# Mutating a minibinder against a Sporolactobacillus RNA 2',3'-cyclic phosphodiesterase

The target is RNA 2',3'-cyclic phosphodiesterase from Sporolactobacillus: MSNHYFLGIPVADALRETLNQAARSYLTAADYKRKTDARDYHITLLFLGALASEQRTAIVQAVHQTSTNWTPFTLALSGIDGFGDRRHPRVLFASLKETRGLTGLQAAIAQAVAPLGVRLENRPYHPHITLAKRWVSGDLPMQLPAVHHGLAGKQWTVSAVSLFQVCPDNLPNYQQICLFPFQSEKREYS

The starting minibinder: MTEEEYERLSAAVRSFVLELKAEGFSPSQIRFFFDDRFPGLKDEEENKAAYDLFEYYVSRVEQ

Every structure and binding verdict here comes from computation rather than experiment.

## Round 1: D35E

Carrying D35E, the binder is predicted to bind more strongly than the starting design. In helix 2, both aspartate and glutamate form salt bridges with the target's R34 and R134 and a backbone hydrogen bond with its K133. The longer side chain may reach this basic patch more comfortably. This design becomes the reference.

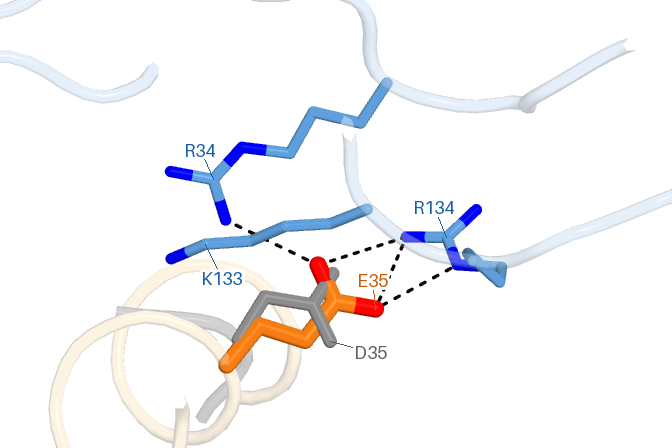
D35E beside the target's R34, K133 and R134, with the old side chain gray, the new one orange and target residues blue. In every panel, a dashed line is a polar contact in that particular model; the discussion ignores those that don't recur across predictions.

## Round 2: F32V

With F32V, association is strongly disfavored in the prediction. The helix 2 phenylalanine nestles against the target's R34, V166, P168, N173 and Y174. Valine keeps only R34 and P168, and is probably too small to fill the site. The reference stands.

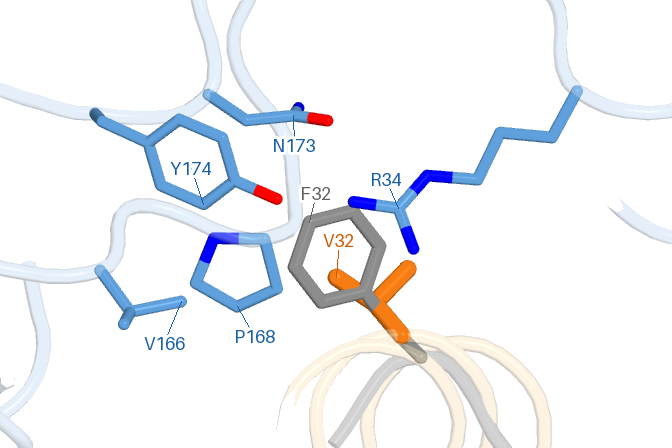
F32V with the target's R34, V166, P168, N173 and Y174.

## Round 3: F32V and D36V

Note on F32V with D36V: predicted binding goes down. V32 again covers little of the ring's site, while V36, a helical turn away, gives up salt bridges to the target's R34 and K133. It gains contact with the target's F6, which might help explain why the pair suffers less than F32V alone. Neither is kept.

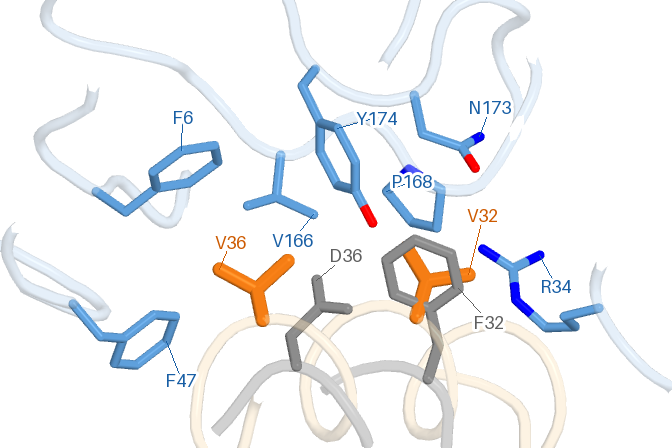
F32V and D36V with the target's F6, R34, F47, V166, P168, N173 and Y174.

## Round 4: F32M and Y51H

My read on F32M with Y51H: a large loss in predicted affinity. Methionine misses the target's V166 and Y174 and loses the backbone hydrogen bond to its R34. In helix 3, H51 stays against the target's R90 and adds a hydrogen bond. The missing ring at 32 is the likelier cause, though the two are not separated, and both are dropped.

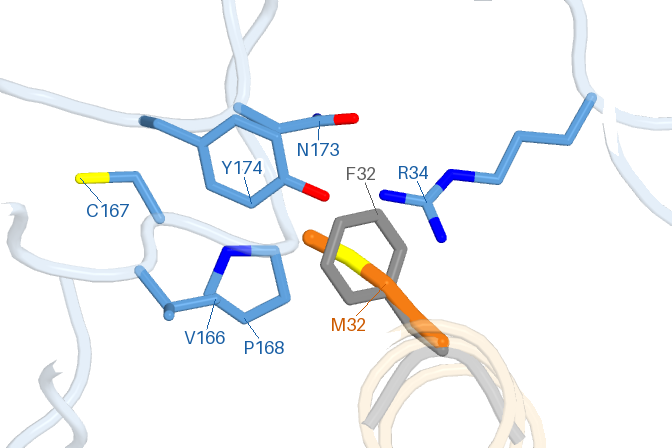
F32M with the target's R34, V166, C167, P168, N173 and Y174.

## Round 5: R8E and F33L

When R8E and F33L are introduced, the modelled complex is about as tight as the reference. Leucine in helix 2 keeps the phenylalanine's contacts with the target's H4, V166 and P168, suggesting that a ring is optional here. E8, in helix 1, only grazes the target's N122. The reference stays.

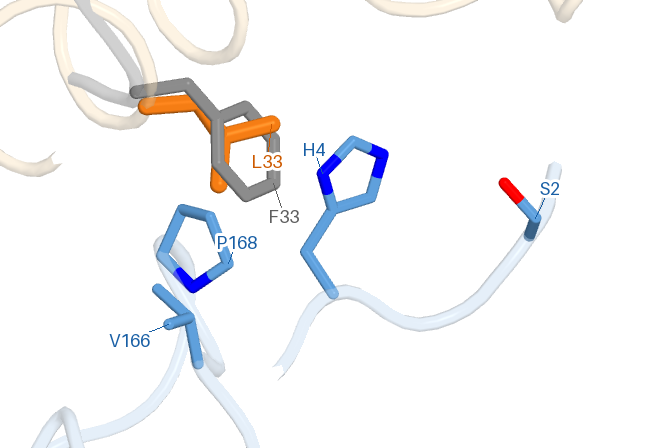
F33L with the target's S2, H4, V166 and P168.

## Round 6: F25Q

If you make F25Q, predicted binding stays put. This loop residue trades packing against the target's S2 and H4 for contact with its M1 and a hydrogen bond to the S2 backbone. The exchange appears even, and the reference is unchanged.

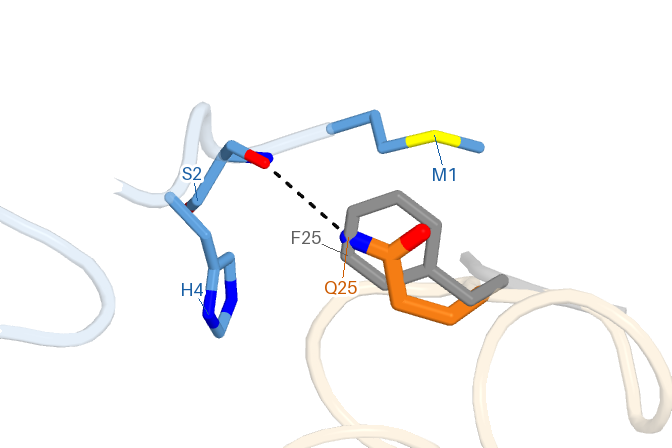
F25Q with the target's M1, S2 and H4.

## Round 7: G40E and N47Q

Carrying G40E and N47Q, the binder roughly matches the reference in predicted strength. Both positions previously only brushed the target. Now E40, in a loop, rests against the target's F83 and H128, and Q47, in helix 3, hydrogen bonds to its R90. The added contacts bring no clear gain, and neither mutation is kept.

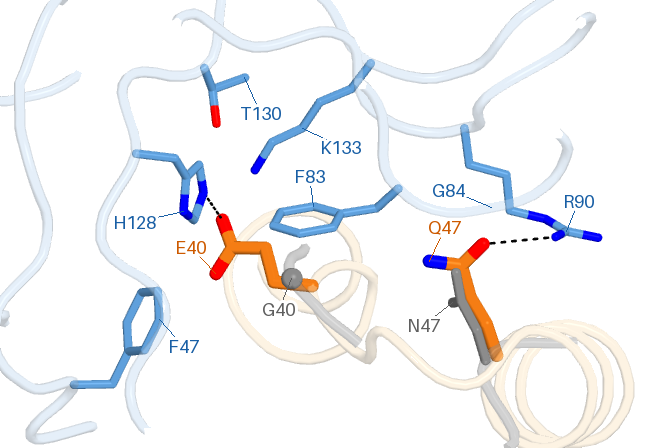
N47Q and G40E with the target's F47, F83, G84, R90, H128, T130 and K133.

## Round 8: P39G and E55D

With P39G and E55D, computed association is favored over the reference. Position 39, ending helix 2, only skims the target's F83 and V91 as either residue, and position 55 in helix 3 has no lasting contact. The binder's E35 gains packing against the target's R134. Glycine might let the backbone settle, but the contacts do not explain the gain well. Both mutations carry forward.

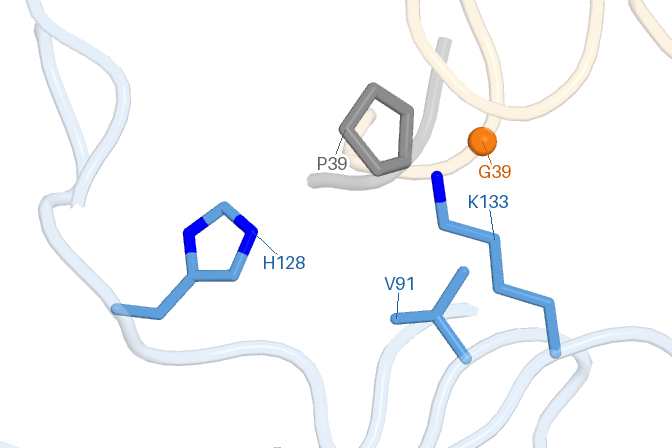
P39G with the target's V91, H128 and K133.

## Round 9: F25Q and L41I

Note on F25Q with L41I: predicted binding goes up. Q25 engages the target's M1 and S2 as in round 6, and the loop's I41 leans on the target's R123 just as leucine did. F25Q alone was neutral, which hints at L41I or the combination, but the background has changed since then. Both join the reference.

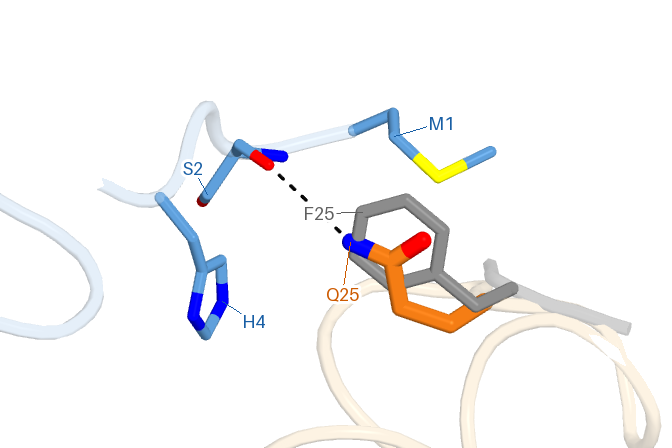
F25Q with the target's M1, S2 and H4.

## Round 10: D36V

My read on D36V alone: a loss in predicted affinity. Valine touches the target's F47, V166 and Y174, but cannot make aspartate's salt bridges to R34 and K133 or its hydrogen bond to Y174. Hydrophobic contact seems a poor substitute beside these positive charges, so D36 stays.

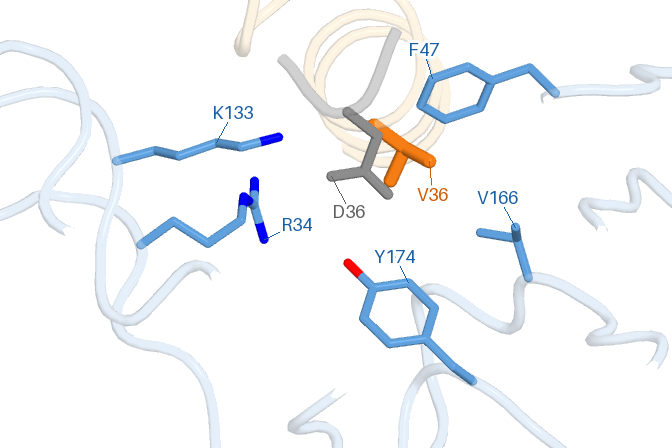
D36V with the target's R34, F47, K133, V166 and Y174.

## Round 11: F33L and Y51F

When F33L and Y51F are introduced, the modelled complex is essentially no tighter or weaker. L33 holds the target's H4 and V166, though it loses P168. F51 still lies against the target's R90, so the tyrosine hydroxyl looks dispensable. The reference stays.

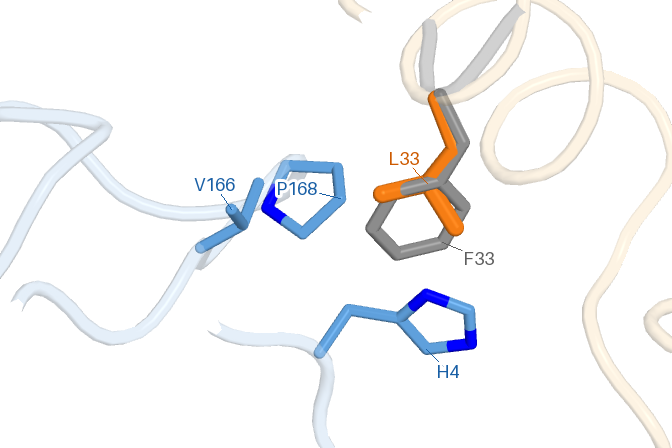
F33L with the target's H4, V166 and P168.

## Round 12: G24V and F33Q

If you make G24V and F33Q, predicted binding drops sharply. Q33 keeps the ring's neighbors and adds hydrogen bonds to the target's S2 and H4, but puts a polar group against its nonpolar V166 and P168. In the loop, V24 loses glycine's faint touch on the target's M1, as Q25 loses its own contact there. A polar mismatch or a strained loop could be responsible, and both mutations are discarded.

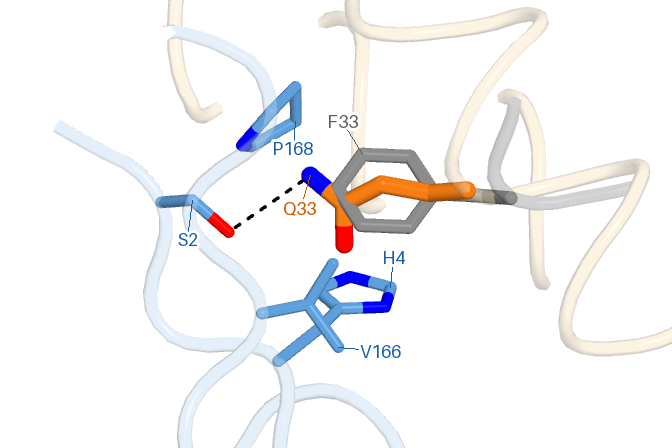
F33Q with the target's S2, H4, V166 and P168.

## Round 13: E23N and K42E

Carrying E23N and K42E, the binder is predicted to bind more weakly than the reference. The shorter N23 in helix 1 loses glutamate's hydrogen bond to the target's H4. In the loop, E42 keeps lysine's contacts with the target's F83 and H126 and adds a hydrogen bond to H126. The binder's E19 also loses its salt bridge to the target's R119. These lost bonds may outweigh the new one, and neither mutation is kept.

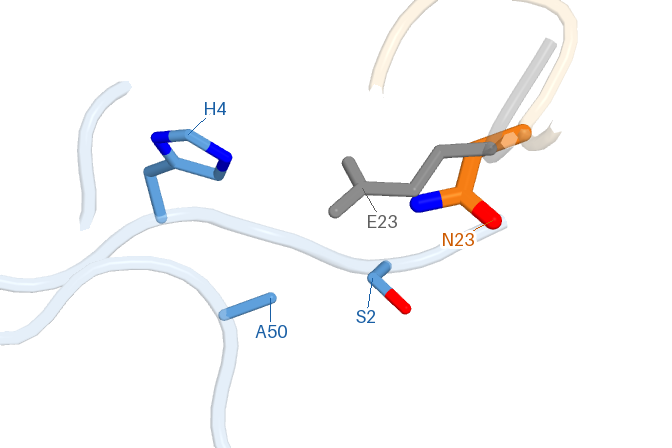
E23N with the target's S2, H4 and A50.

## Round 14: S28R and F32V

With S28R and F32V, computed association is disfavored relative to the reference. Serine in helix 2 had no stable contact, whereas R28 forms a salt bridge with the target's D169 and a hydrogen bond to its P168 backbone. That may soften the cost of V32, which again reaches only the target's R34 and P168. The reference stands.

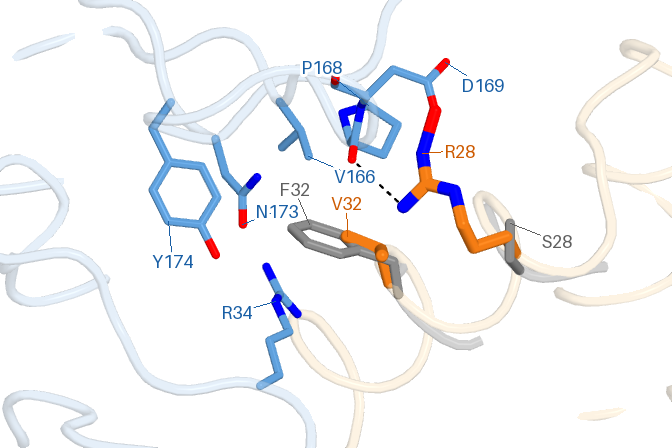
F32V and S28R with the target's R34, V166, P168, D169, N173 and Y174.

## Round 15: L20Y and F32W

Note on L20Y with F32W: predicted binding holds about level. Tryptophan preserves all of phenylalanine's contacts, including the target's V166 and Y174, consistent with a site that suits a large aromatic. Y20 in helix 1 adds a hydrogen bond to the target's H4, while the binder's E23 loses packing there. The reference is unchanged.

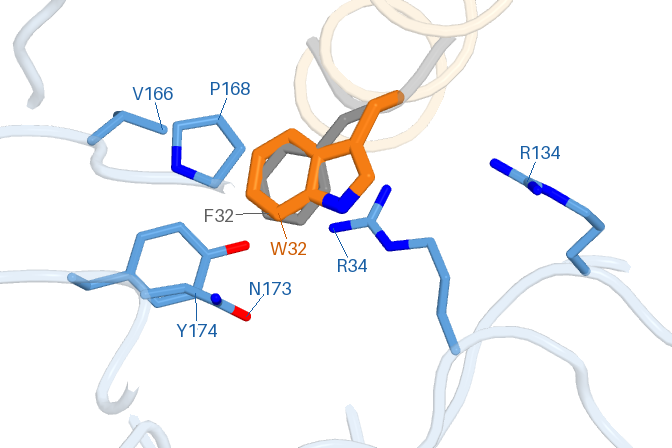
F32W with the target's R34, R134, V166, P168, N173 and Y174.

## Round 16: R8E and A12E

My read on R8E with A12E: no real difference in predicted affinity. In helix 1, E8 loses arginine's glancing contact with the target's N122. Unlike alanine, E12 forms a salt bridge with the target's R123, but it also sits near the like-charged E121, so the effects may cancel. Neither is kept.

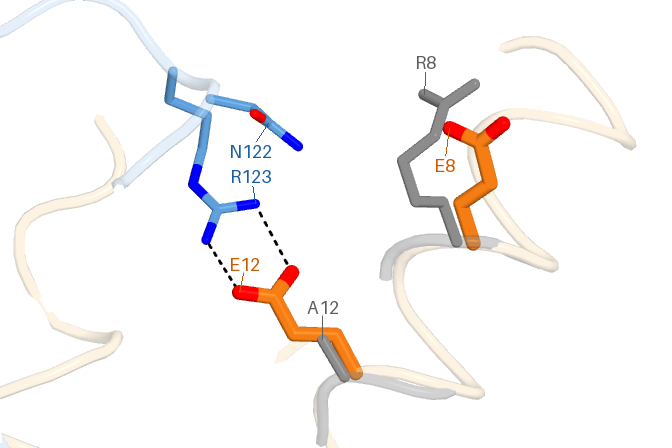
A12E and R8E with the target's N122 and R123.

## Round 17: K42A and Y51F

When K42A and Y51F are introduced, the modelled complex is about as tight as before. Alanine still touches the target's F83 and H126, and F51 still meets its R90. Lysine's length and charge appear to add little, and the reference stays.

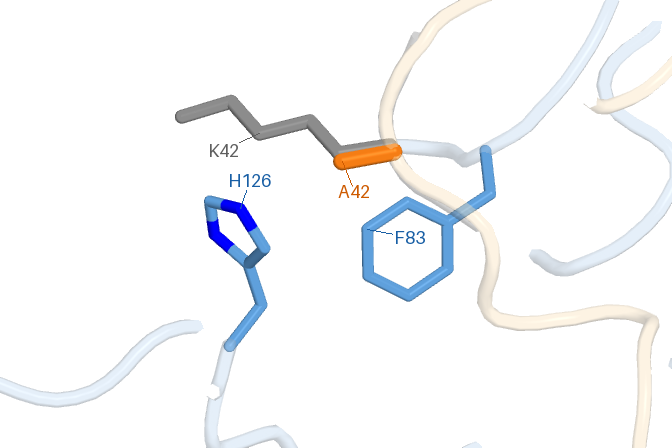
K42A with the target's F83 and H126.

## What this target wants

The best design comes from round 9. It carries F25Q, D35E, P39G, L41I and E55D, and is predicted to bind far better than the start: MTEEEYERLSAAVRSFVLELKAEGQSPSQIRFFFEDRFGGIKDEEENKAAYDLFDYYVSRVEQ

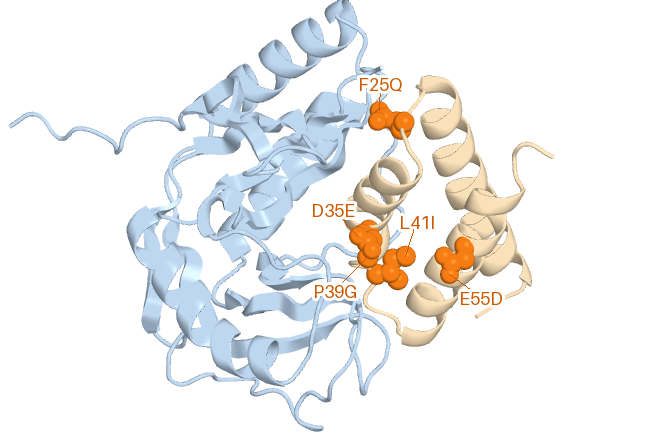
The final complex, with the target pale blue, the binder pale orange and side chains that differ from the start as orange spheres.

The predictions favor an interface built around helix 2. Binder position 32 wants a large aromatic, phenylalanine or tryptophan, that reaches the target's V166 and Y174. Position 33 suits a hydrophobic residue such as phenylalanine or leucine. Glutamate at 35 and aspartate at 36 complement the target's basic R34, K133 and R134.

Around that core, the predictions support keeping the binder's E23 against the target's H4, and retaining G39 with D55 and Q25 with I41, whose gains came as pairs. Binder positions 8, 12, 42 and 51 look more forgiving.

The predictions argue against shrinking position 32, replacing D36 with valine, or combining a polar residue at 33 with valine at 24. Extra contacts at the edges often leave predicted binding unchanged, so preserve the aromatic and acidic core first.